Client: The target is a helix-turn-helix domain-containing protein from Pseudomonas aeruginosa, with this sequence: GADPGRPAVARLQALLAERLAEPPDLDEMAEQVGLSKYHLLRAFKKATGLSPRQWSMQLRTRRALGLLRRGLAVGEVAHALGFADQSHLTRYFTSAYGISPGRYQRAVRG

The starting nanobody, numbered sequentially along its chain, is: QVQLVESGGGLVQVGGSLRLSCVVSGSTISRYVMGWYRQAPGKRREMVADIFSNGLTDYAGSVKGRFTISRDNAKKTSYLQMNNVKPEDTGVYYCRLISSESYWGQGTQVTVSS

Consultant: All structures here are computed, so every effect on binding is a prediction rather than a measurement.

Client: The first round is F52L+Y59H, both in the binder's CDR2. What happens?

Consultant: The starting design has no reliable docking position, so neither old residue has known contacts. Predicted binding is reduced. The variant is equally hard to place, leaving no structural explanation.

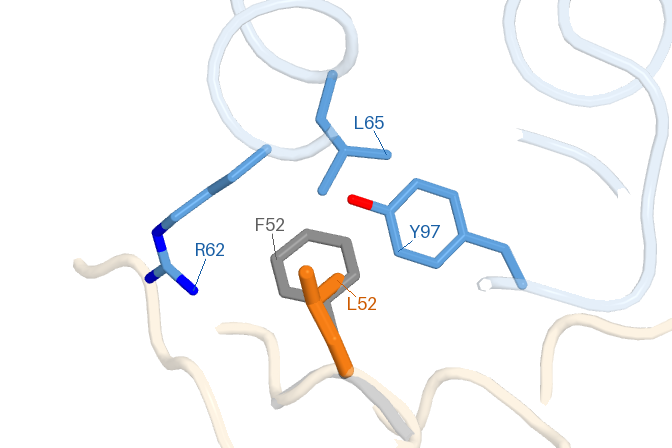
F52L near target Arg62, Leu65 and Tyr97, with the old binder overlaid on the new pose, the old side chain gray, the new orange and target residues blue. The close-ups each come from a single predicted structure, whose polar contacts are dashed; the description keeps to bonds found in a majority of the models.

Client: What about D50Q, which removes a negative charge from CDR2?

Consultant: Asp50 has no assignable partner in the starting model. The substitution is predicted to be deleterious. The charge may matter, but the variant has no dependable pose in which to check.

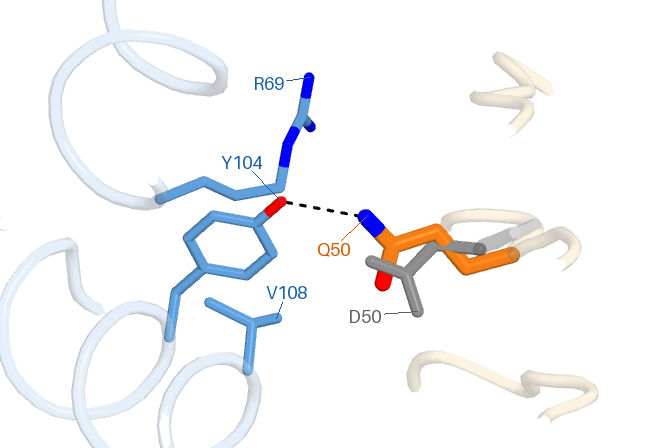
D50Q with target Arg69, Tyr104 and Val108.

Client: And L56V, in the same loop?

Consultant: Leu56 also lacks defined contacts. With the shorter valine, predicted binding is essentially unchanged and the docking stays uncertain. The starting design remains the current lead.

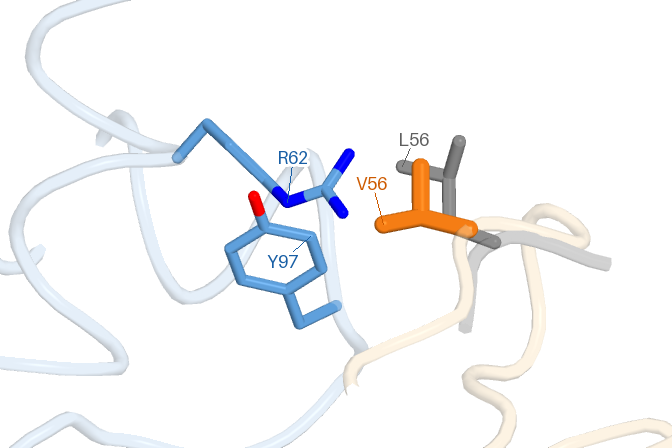
L56V beside target Arg62 and Tyr97.

Client: How does F52I+S100F do?

Consultant: This removes a ring from CDR2 and adds one to CDR3, at positions with no established partners. It scores below the current lead. No trustworthy pose emerges, and the two effects cannot be separated.

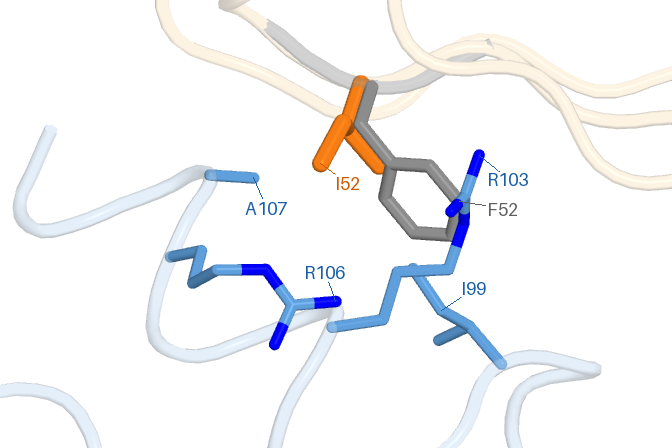
F52I, with the old binder overlaid on the new pose and target Ile99, Arg103, Arg106 and Ala107 drawn.

Client: Next is N54T+S100D, again one substitution each in CDR2 and CDR3.

Consultant: Neither Asn54 nor Ser100 has a known contact. Predicted binding is greatly improved, and this becomes the current lead. A defined pose appears: binder Thr54 hydrogen-bonds to the backbone of target Ala96 and rests against Ala96 and Tyr97, while binder Asp100 forms a salt bridge with target Arg103. Threonine offers both a hydroxyl and a methyl, and aspartate complements arginine's charge. Either or both could account for the gain.

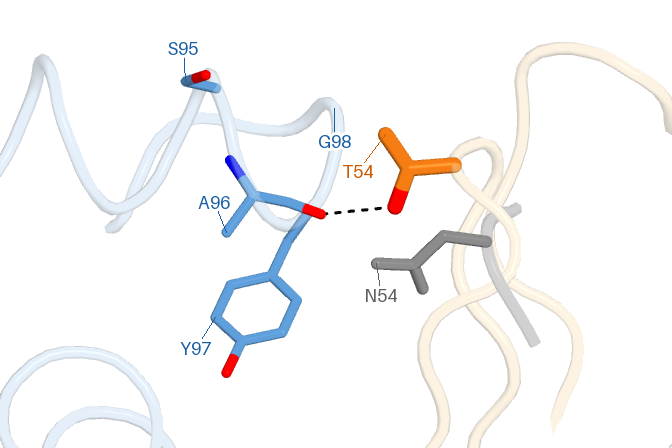
N54T with target Ser95, Ala96, Tyr97 and Gly98.

Client: What does S102T do in CDR3?

Consultant: Binder Ser102 only grazes Ala107, on a target helix. The variant is a better predicted binder and takes over as the current lead, carrying Thr54, Asp100 and Thr102. Threonine touches Ala107 just as lightly, so the contacts don't explain the gain. Its branching might steady the loop.

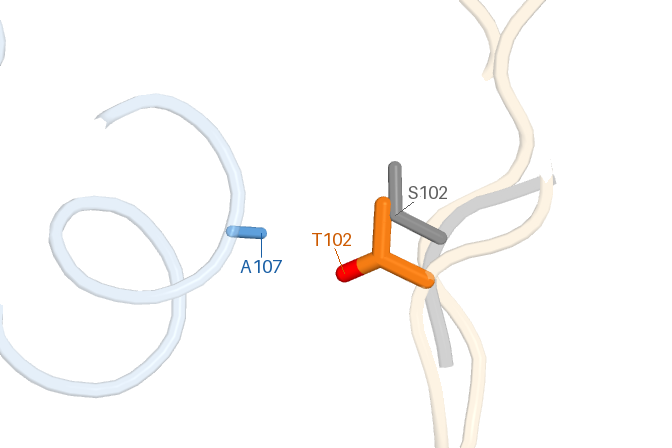
S102T next to target Ala107.

Client: Suppose the methyl at position 54 comes off, with T54S?

Consultant: Binder Thr54 has its hydrogen bond to the target's Ala96 backbone and its packing against Ala96 and Tyr97. Predicted affinity is lower with serine. The hydrogen bond survives, but that packing goes, as does the contact between binder Phe52 and target Ile99. The methyl probably helps seat CDR2.

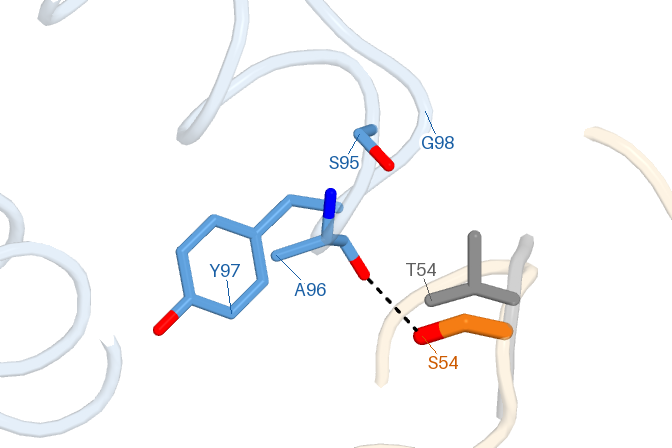
T54S among target Ser95, Ala96, Tyr97 and Gly98.

Client: And T54I, which keeps the branching?

Consultant: It replaces the hydroxyl that bonds to target Ala96 with a larger hydrocarbon group. Predicted binding is sharply reduced, and the model no longer settles on a pose. Isoleucine cannot make that side-chain hydrogen bond and may also be too bulky. The site seems to need polarity as well as packing.

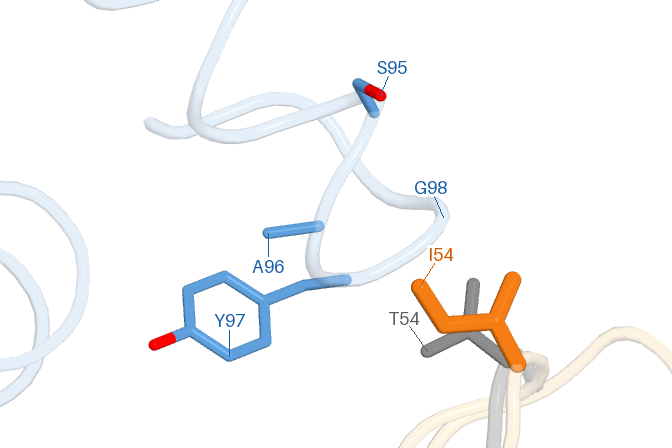
T54I with target residues Ser95 through Gly98.

Client: How about two tyrosines in CDR3, R96Y+I98Y?

Consultant: Binder Arg96 brushes target Ala107 and Val108, and binder Ile98 leans on Ala107. The pair scores far below the current lead. Tyr96 only skims target Tyr104 and Val108, while Tyr98 lies against Ile99, Arg103 and Ala107. Binder Asp50 also gains a salt bridge to target Arg69. These added contacts don't explain the loss. The rings may crowd the helix, though neither can be singled out.

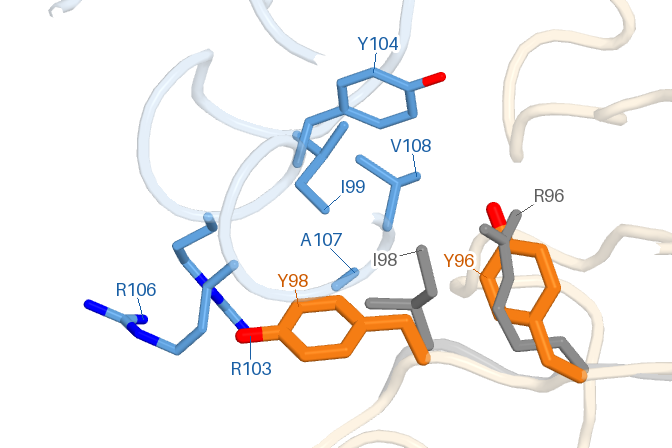
R96Y+I98Y with target Ile99, Arg103, Tyr104, Arg106, Ala107 and Val108.

Client: What comes of S53N in CDR2?

Consultant: Binder Ser53 makes glancing contact with target Tyr97 and the loop residue Gly98. Asparagine is predicted to be deleterious. It makes the same faint contacts, and the salt bridge from binder Asp50 to target Arg69 appears again. Nothing there accounts for the drop, although a larger side chain might fit the turn less well.

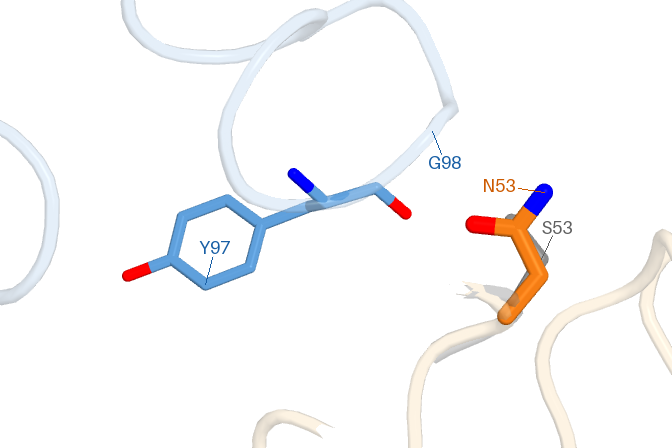
S53N beside target Tyr97 and Gly98.

Client: T54N restores the original residue. What follows?

Consultant: It replaces the threonine that bonds to target Ala96 and nestles against Ala96 and Tyr97. The result is a much poorer predicted binder. Asparagine keeps the hydrogen bond but loses the packing. Binder Phe52 also loses its hold on target Ile99, and binder Leu56 its hold on Ala96. This isolates a contribution from Thr54: of the residues tried, only threonine supplies both the bond and a snug fit.

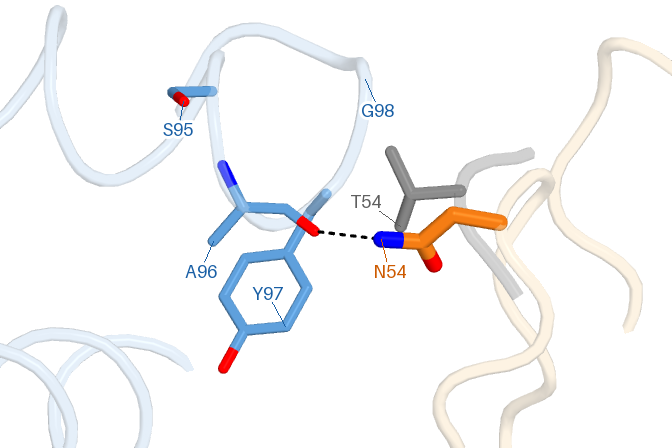
T54N facing target Ser95, Ala96, Tyr97 and Gly98.

Client: What is predicted for D50R+T102A?

Consultant: In the current lead, binder Asp50 hydrogen-bonds to target Tyr104, and Thr102 lightly touches target Ala107. Predicted affinity is far lower, and the docking becomes uncertain. A positive charge near target Arg69 could be repelled, which would fit the earlier loss with glutamine. However, T102A also removes a favored threonine, so the cause may be shared.

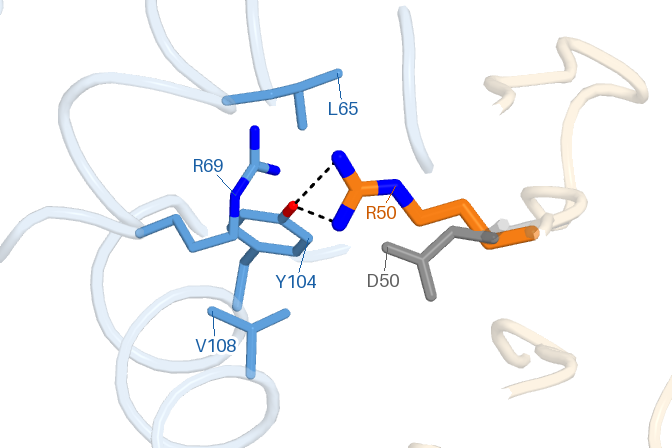
D50R with target Leu65, Arg69, Tyr104 and Val108.

Client: And S99Y in CDR3?

Consultant: Binder Ser99 makes a backbone hydrogen bond to target Arg103. With tyrosine, predicted binding is reduced. The ring lies against Arg103, and binder Asp100 regains its salt bridge there, which is absent in the current lead. But the backbone bond is lost, suggesting that the loop's close approach matters more than added bulk.

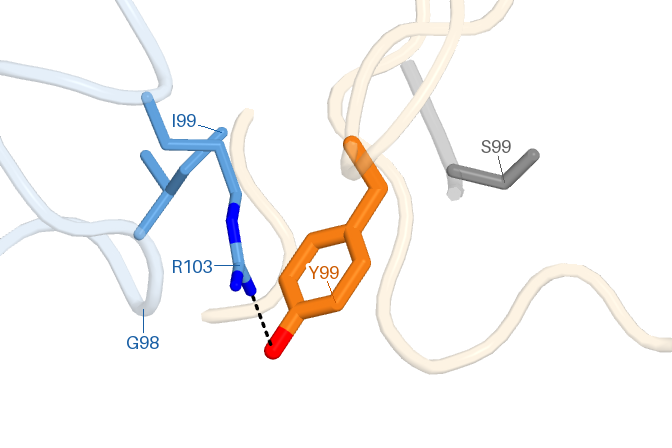
S99Y near target Gly98, Ile99 and Arg103.

Client: Over in CDR1, what does V33I do?

Consultant: Binder Val33 sits against Ile99 in the target's loop. The variant scores below the current lead. Isoleucine keeps that contact, but binder Asp50 loses its hydrogen bond to target Tyr104, and binder Phe52 comes off Ile99. The extra carbon probably nudges these neighbors out of place.

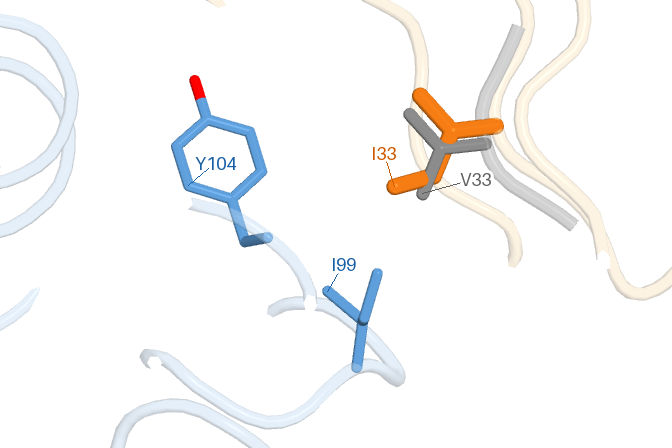
V33I with target Ile99 and Tyr104.

Client: Then there is F52I+L56T, both in CDR2.

Consultant: Binder Phe52 fits against target Leu65, Tyr97, Ile99 and Tyr104, while Leu56 covers Ala96 and Tyr97. The pair is predicted to be strongly deleterious, and no reliable pose remains. Shrinking both side chains likely leaves this hydrophobic patch poorly filled. Every variant lacking Phe52 scores below its parent, though each carries a second substitution.

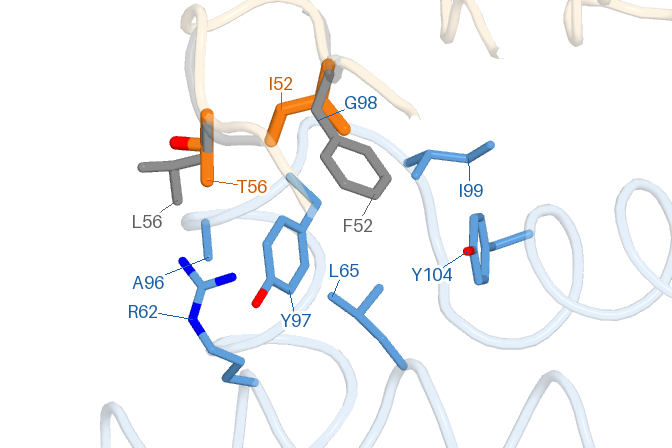
F52I+L56T overlaid on the earlier design's pose, with target Arg62, Leu65, Ala96, Tyr97, Gly98, Ile99 and Tyr104.

Client: What if position 33 gets smaller, with V33A?

Consultant: That trims the valine resting on target Ile99. Predicted binding is about unchanged, so the current lead stays. Alanine has no persistent target contact, but binder Tyr37 now meets target Val108, binder Ile98 reaches Ile99, and Asp50 pairs with target Arg69. These may compensate. The position seems to tolerate shrinking better than growing.

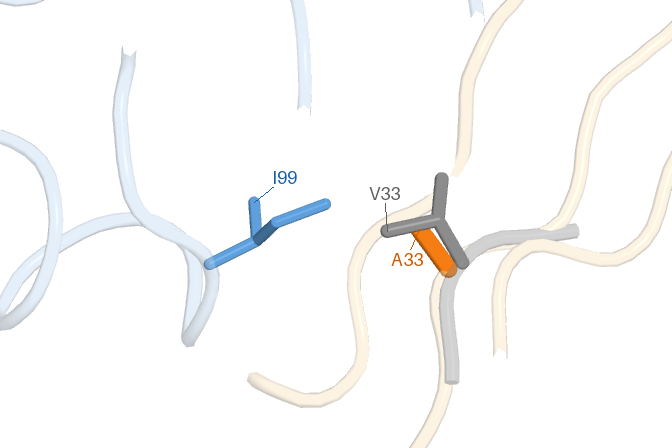
V33A beside target Ile99.

Client: And its CDR1 neighbor, with Y32T?

Consultant: Binder Tyr32 has no lasting contact with the target. The substitution is predicted to be neutral and is not carried forward. Threonine makes no lasting contact either, consistent with a position outside the interface.

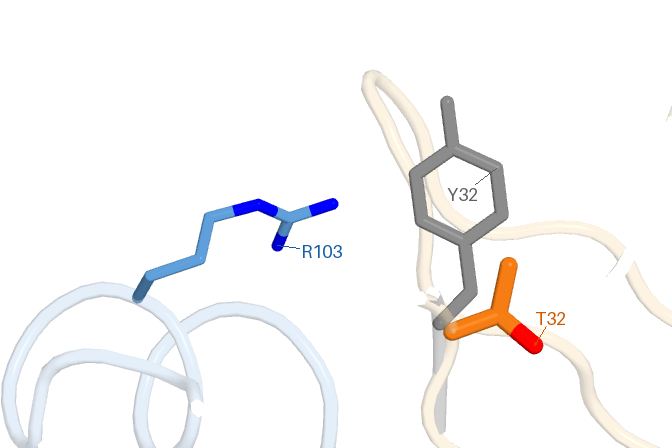
Y32T with target Arg103.

Client: How does R96I fare in CDR3?

Consultant: Binder Arg96 just brushes target Ala107 and Val108. Predicted affinity is higher, and this becomes the current lead. Ile96 itself only grazes Ala107, but binder Tyr37 gains packing on target Val108, binder Ile98 on target Ile99, and Asp50 forms the salt bridge to target Arg69. Replacing a long, positive side chain with a compact one may let the binder settle against this arginine-rich face. The same contacts appear with the neutral V33A, so they are probably only part of the explanation.

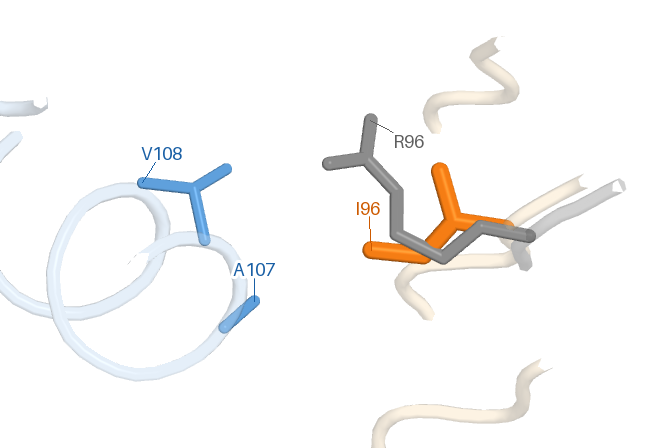
R96I next to target Ala107 and Val108.

Client: Which design comes out best overall?

Consultant: The one carrying N54T+R96I+S100D+S102T. It has a confidently modeled interface, and its predicted binding is greatly improved over the start. Its sequence is: QVQLVESGGGLVQVGGSLRLSCVVSGSTISRYVMGWYRQAPGKRREMVADIFSTGLTDYAGSVKGRFTISRDNAKKTSYLQMNNVKPEDTGVYYCILISDETYWGQGTQVTVSS

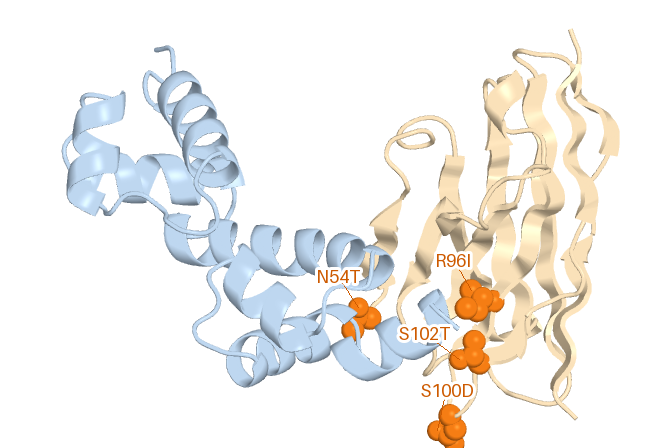
The final complex, with the target pale blue, the binder pale orange and side chains that differ from the start as orange spheres.

Client: So what does this target want from a binder?

Consultant: The predictions favor a hydrophobic center flanked by polar contacts to arginines. At the center, binder Phe52 spreads its ring across target Leu65, Tyr97, Ile99 and Tyr104. Leu56 adds nonpolar cover on target Ala96 and Tyr97, and Val33 and Ile98 meet target Ile99. The clearest preference is for threonine at binder position 54, which both bonds to the target's Ala96 backbone and packs beside it.

On one flank, acidic binder residues Asp50 and Asp58 pair with target Arg69, and Asp50 also bonds to Tyr104. From the framework, Met47 rests on target Arg69 and Tyr37 on Val108. On the other flank, binder Ser99, Asp100 and Glu101 make backbone hydrogen bonds to target Arg103, while Thr102 in this final model bonds to Arg103 and packs on Ala107. The Asp100 salt bridge comes and goes, so loop shape may count for more than that charge.

The predictions also favor isoleucine over arginine at binder position 96. They argue against enlarging positions 33, 53 or 99, replacing Thr54, or removing the acid at 50. Losing the ring at 52 and adding tyrosines at 96 and 98 also look unfavorable, though that evidence comes only from paired substitutions.